Biochemist: A phenylalanine, set among leucines and isoleucines, stands out on this helical site. The target is biogenesis of lysosome-related organelles complex 1 subunit 4, and the binder is a 64-residue, two-helix minibinder.

Target sequence: MEHIEKTAKDYKNYLETDINSLATPLNASIEEMLTRLKDIETTMTSLAQDQQDFTDILTSIPNYRGEFDNLCDKIDTFEKLIGHMKSNLNDLENEMDKAETNLGCAEKTSKVTQIFTPLFKKTLDKKEPNQQLEIFKTEDYFE

Starting binder: MLMELIQYMRDIQTLLRALQSAMARGASSEEILSIMDQIEVKLAGFKRAVREIKEAADEFQRNN

Computed backbone of the complex, before any changes:
Amino acid sequence: MEHIEKTAKDYKNYLETDINSLATPLNASIEEMLTRLKDIETTMTSLAQDQQDFTDILTSIPNYRGEFDNLCDKIDTFEKLIGHMKSNLNDLENEMDKAETNLGCAEKTSKVTQIFTPLFKKTLDKKEPNQQLEIFKTEDYFE
Amino acid sequence: MLMELIQYMRDIQTLLRALQSAMARGASSEEILSIMDQIEVKLAGFKRAVREIKEAADEFQRNN
């Protein structure tokens, strides 16, 4: 019981460290971009002409294209991290739900390992076929 | 437009801070996953808005 809870808590702490390592720089870059965009918007609003404001915005965007690209690159990296972590959290919850259903306390450490193992095994395992596949091993050749 | 980009960025910043806070509080996996889902939606919207404004700027330059 305590070993399963400690292992899950250790994983959540590890996850928090990974998230903070990417979220903090992303927030900082967002803050810098927000400052630049608010300055542009404020300057253009003071000119008080709809066509001029629109033209000034469209003329200014190429000057910041590189910064938009860098921000989108950070966003792409963060999306990959979140996707991976969502998958792991879902698998962890499913294994904890199965543990409660099975009432097996001796499986707590293996369940944490099983959460990671099925995730990686599912991406690597091409022979998910069951007992019958031993019958047609030669037929794996023509998938 | 520019206001849409600003709003996406503010929403993303708010959600990132909410995620960090939820993790520091030891929030449930359900709450953390919900915040992550919302973040993904806003990130996709931001990238779409950036693409749209880049396309508008490119079209403006071709016509002027």

Structural biologist: That is the target's F78, reached by L16 on the binder's first helix and I39 on its second. The site is a long hydrophobic strip bordered by charged residues. All structures and effects here come from computation, not experiment. Each design is compared with the current lead, initially the starting binder.

Biochemist: Does combining M1Y, M3Y and L19K in the binder weaken binding?

Structural biologist: Yes, it is predicted to weaken greatly. Originally, binder M1 rests on target F54, M3 grazes target E41, and L19, in the first helix, meets target I19. The new design has no reliable placement, so its contacts cannot be read. A lysine in a hydrophobic contact is a plausible culprit, but the tyrosines may share the blame.

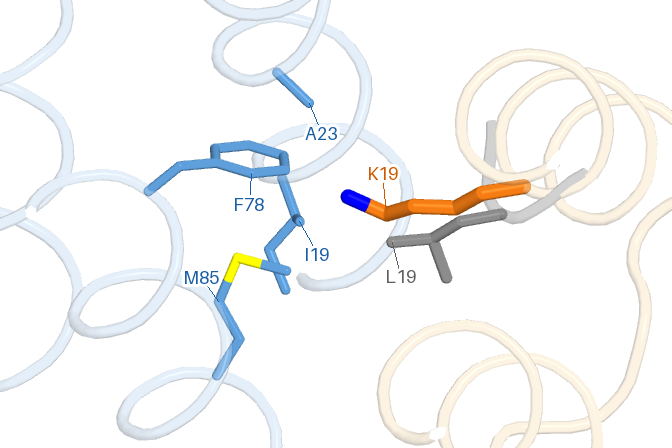
L19K near target I19, A23, F78 and M85, with the old side chain gray, the new one orange and target residues blue. Each close-up shows one of several predicted models, with close polar atoms joined by dashes; the text counts only contacts that most of the models share.

Biochemist: Do L2F, L16F and F60L together improve recognition of the target?

Structural biologist: No, predicted recognition is about the same. Near the binder's N-terminus, F2 keeps target L37 and trades I57 for I40, M44 and I61. Binder F16 keeps target L26 and F78, exchanging N27 for A23. At the end of the second helix, L60 holds target L58 but loses T55. All remain hydrophobic, and gains may offset losses.

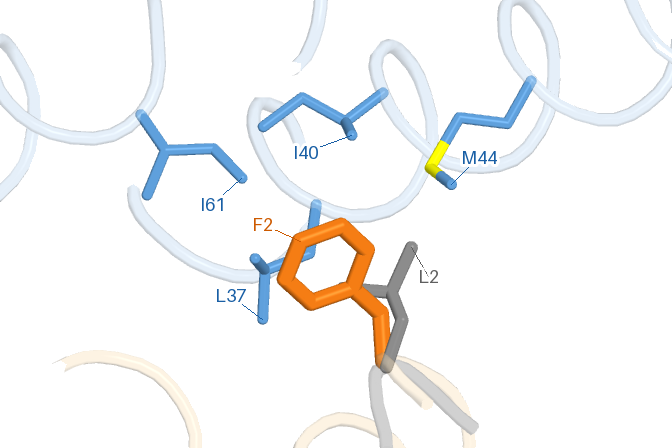
L2F with target L37, I40, M44 and I61, the old binder laid onto the new pose.

Biochemist: How would binding shift if the binder took on S21D?

Structural biologist: It would probably not shift. Neither serine nor aspartate at this first-helix position makes a lasting contact with the target, so the new charge has no partner there.

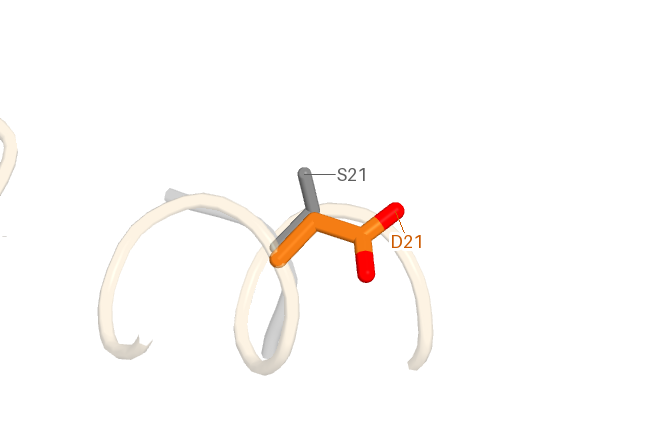
S21D, with no target residue close enough to be drawn.

Biochemist: Is Q61N predicted to improve on the current lead?

Structural biologist: No, they are roughly equal. Near the binder's C-terminus, glutamine only brushes target P62, and the shorter asparagine brushes L58 and P62. Such glancing contacts probably contribute little.

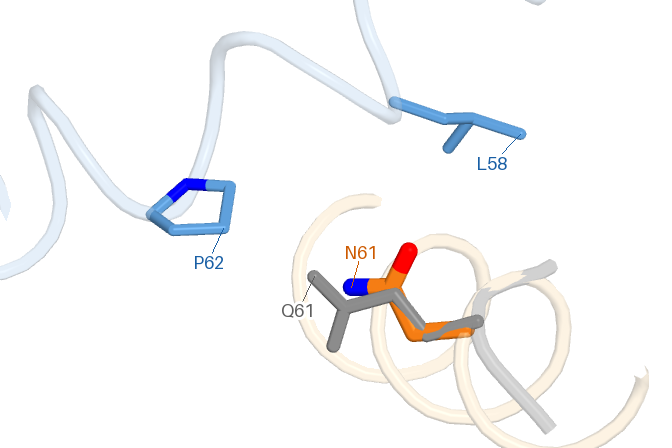
Q61N with target L58 and P62.

Biochemist: Do L16Y, M23K and M36E make a better or a worse binder?

Structural biologist: A worse one, by prediction. Binder L16 sits against target L26, N27 and F78, whereas tyrosine only skims A23 and F78. Binder M23 covers target L15, E16 and I19, and lysine abandons them for M85. In the second helix, E36 keeps target I82 and K86 but loses M85. Each substitution brings a polar group onto a largely greasy surface, which may explain the decline, though none is isolated.

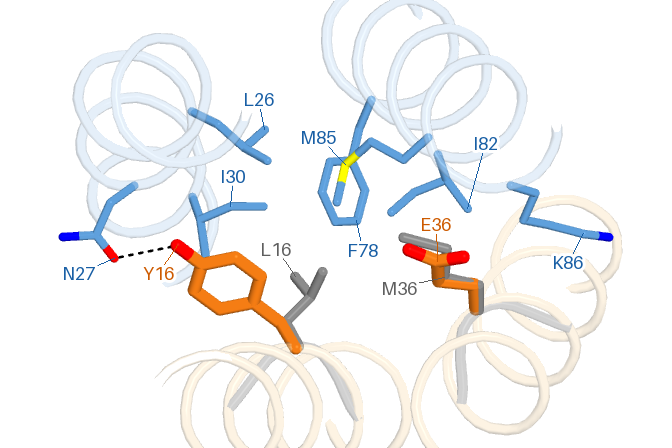
L16Y and M36E with target L26, N27, I30, F78, I82, M85 and K86, the old binder laid onto the new pose.

Biochemist: How is binding affected by M3F, S29A and I53M?

Structural biologist: Hardly at all, in the predictions. Binder position 3 goes from grazing target E41 to having no stable contact. Position 29, early in the second helix, moves from target E93 to F116. Binder M53 keeps the isoleucine's contact with target I61 and adds F68, but the set brings no net benefit.

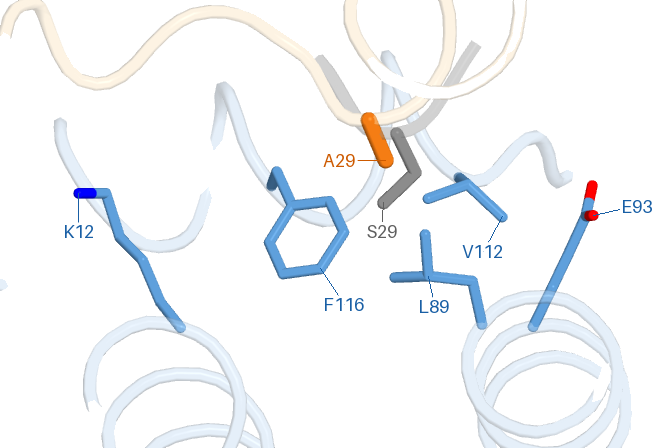
S29A with target K12, L89, E93, V112 and F116.

Biochemist: Does the combination of L16K, D37W and I53V weaken binding?

Structural biologist: Yes, it is expected to. Binder K16 retains only target N27, giving up L26 and F78. Tryptophan at binder position 37 cannot replace the aspartate's salt bridge to target K86 and merely grazes it. Binder V53 still meets target I61. The lost hydrophobic contacts and ion pair are both likely costs, and binder M1, L2 and L19 lose contacts too.

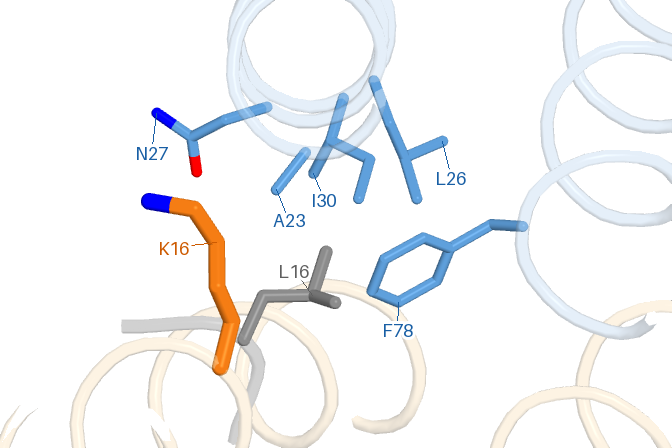
L16K with target A23, L26, N27, I30 and F78.

Biochemist: Do Q13M, L16F and A57V improve recognition?

Structural biologist: No, predicted recognition worsens. Binder Q13, midway along the first helix, hydrogen-bonds to target E31 and the backbone of N27. Methionine lies against target I30 and E31 but makes neither bond. Binder F16 keeps the leucine's partners, while V57 moves from target I61 to P62, and the binder's N-terminus loses contacts. Since L16F also appears in a neutral design, I suspect the lost hydrogen bonds or the bulkier valine, without being able to separate them.

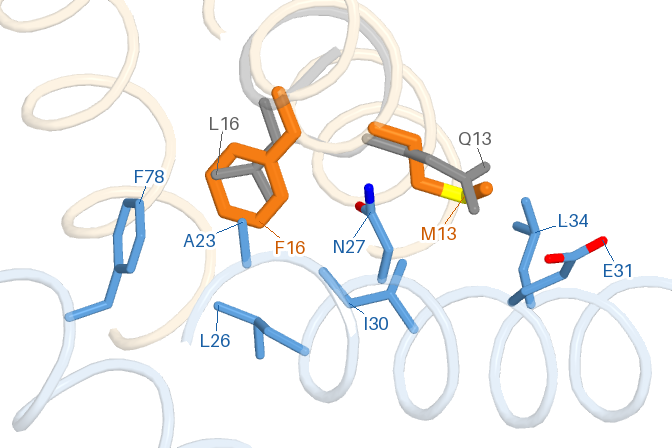
L16F and Q13M with target A23, L26, N27, I30, E31, L34 and F78.

Biochemist: How would binding shift with S29D?

Structural biologist: Probably not at all. The binder's serine lies against target E93. Aspartate gains a salt bridge to target K12 but sits near the negative E93, so attraction and repulsion may cancel.

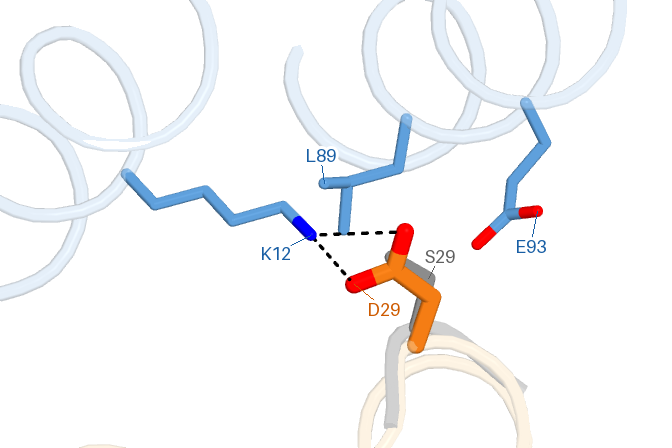
S29D with target K12, L89 and E93.

Biochemist: Is S29G a predicted improvement on the current lead?

Structural biologist: No, it is about level. Glycine loses the contact with target E93 at no apparent cost. With alanine and aspartate also tolerated, binder position 29 seems to carry little of the interface.

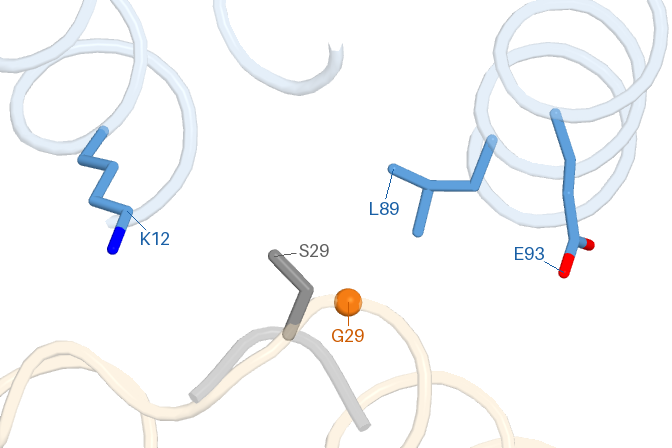
S29G with target K12, L89 and E93.

Biochemist: Do L2I, L43M and K54N make a better or a worse binder?

Structural biologist: A better one, as modelled, and this becomes the current lead. Binder I2 trades target L37 and I57 for M44. In the middle of the second helix, M43 keeps target I75 and E79 and also reaches F78. Binder K54 has a salt bridge to target D69 but lies against the positive R65; asparagine gives up the bridge and hydrogen-bonds to R65 instead. Relieved repulsion and fuller coverage of F78 are plausible reasons, though the credit cannot be divided.

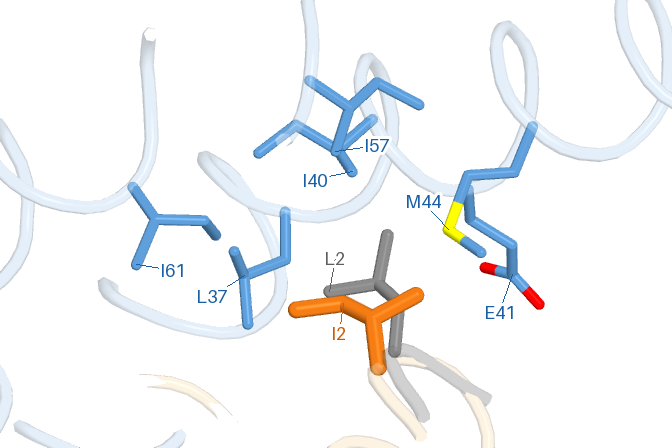
L2I with target L37, I40, E41, M44, I57 and I61.

Biochemist: How is binding affected by L33K?

Structural biologist: It isn't, really, according to the prediction. The leucine, in the binder's second helix, touches target K86 and L89. Lysine keeps L89, hydrogen-bonds to target N90 and forms a salt bridge with E93. These polar bonds may only repay the lost hydrophobic contact and the cost of shedding water, so L33 stays.

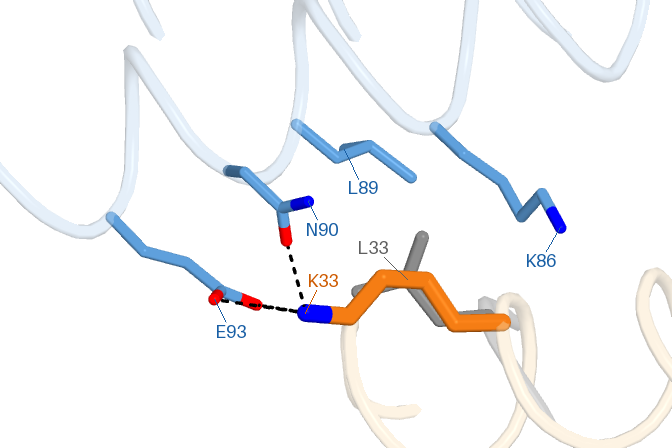
L33K with target K86, L89, N90 and E93.

Biochemist: Does M43L with N54K and F60K weaken binding?

Structural biologist: Yes, the prediction is weaker. The first two restore starting residues: binder L43 loses target F78, and K54 regains target D69 along with the like charge of R65. Binder F60 lies across target T55, L58 and T59, and lysine leaves them for a salt bridge with D56. This fits the idea that positions 43 and 54 matter, but losing the aromatic ring could also explain it.

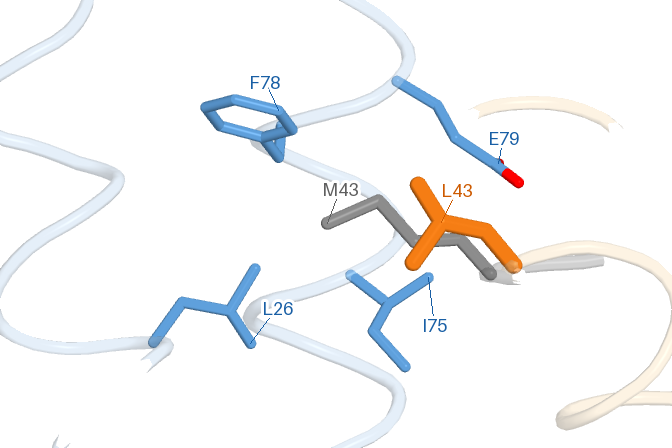
M43L with target L26, I75, F78 and E79.

Biochemist: Does I53F improve recognition?

Structural biologist: No, it is predicted to stay much the same. The ring keeps the isoleucine's contact with target I61 and adds Y64 and F68. Meanwhile binder A57 loses target I61 and F60 loses target T55, among other shifts, so the bulk may simply redistribute contacts. The current lead keeps I53.

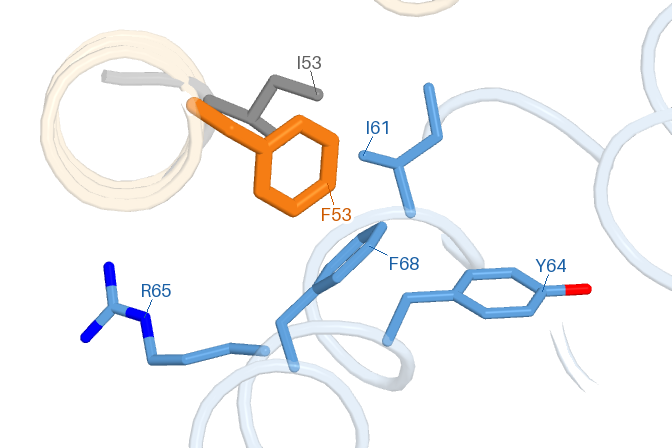
I53F with target I61, Y64, R65 and F68.

Biochemist: How would binding shift with N54L?

Structural biologist: It would probably strengthen, and this design becomes the current lead. Leucine gives up the asparagine's hydrogen bond to target R65, but still lies along that side chain and now reaches target F68. As the only substitution, it earns the credit. I infer that binder position 54 favors an uncharged residue, ideally one that covers both the arginine's hydrocarbon stem and the aromatic ring.

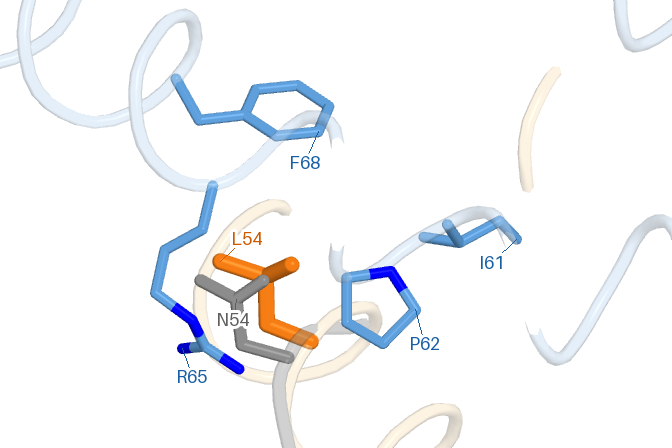
N54L with target I61, P62, R65 and F68.

Biochemist: Is R10Q predicted to improve on the current lead?

Structural biologist: No, it is roughly equal. Binder R10, in the first helix, touches target L34 and sits near the like-charged K38. Glutamine removes that repulsion and hydrogen-bonds to target E41, but loses L34. The pose also shifts, with binder I2 and L5 leaving target L37, so the net effect is hard to assign. R10 stays.

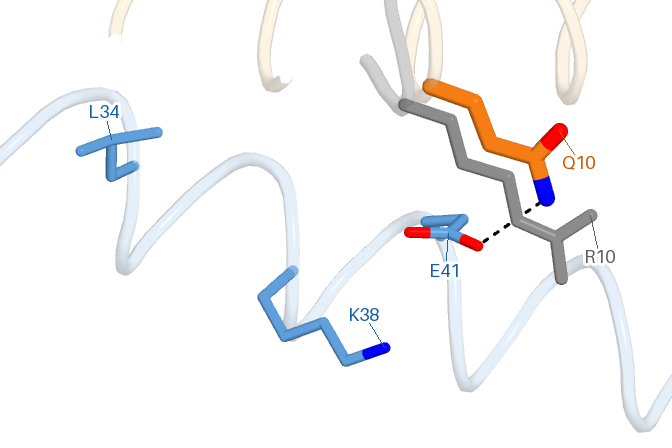
R10Q with target L34, K38 and E41.

Biochemist: Which design is best overall?

Structural biologist: The one carrying L2I, L43M and K54L relative to the start. It is predicted to bind far better than the starting binder, with a confidently modelled interface.

Final binder: MIMELIQYMRDIQTLLRALQSAMARGASSEEILSIMDQIEVKMAGFKRAVREILEAADEFQRNN

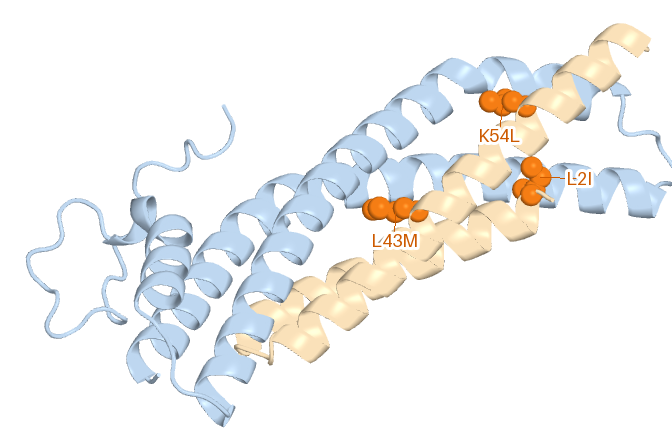
The whole final complex, with the target pale blue, the binder pale orange and side chains that differ from the start as orange spheres.

Biochemist: What does this target want from a binder?

Structural biologist: The predictions favor hydrophobic coverage along both binder helices. Binder L16, I39 and M43 gather around target F78, while L5, V50 and L54 meet target F68. Binder I6, M9 and I12 cover the stretch from target I30 to L37. Binder L19 and M23 meet target I19, M36 meets target I82 and M85, and F60 rests on target L58. Several of these are never varied, so their roles are inferred from contacts alone.

Polar partners belong along the borders: binder Q13 with target E31, binder D37 and E40 with target K86, binder K47 with target D76 and E79, and binder D58 with target R65. The clearest single preference is leucine over asparagine at binder position 54.

The predictions argue against a positive charge there, and against polar or charged groups at binder positions 16, 19, 23, 36 and 60, although that evidence comes from combined substitutions. Binder positions 21, 29 and 61 appear permissive, and neither extra bulk at 53 nor a new salt bridge at 29 or 33 brings a predicted gain.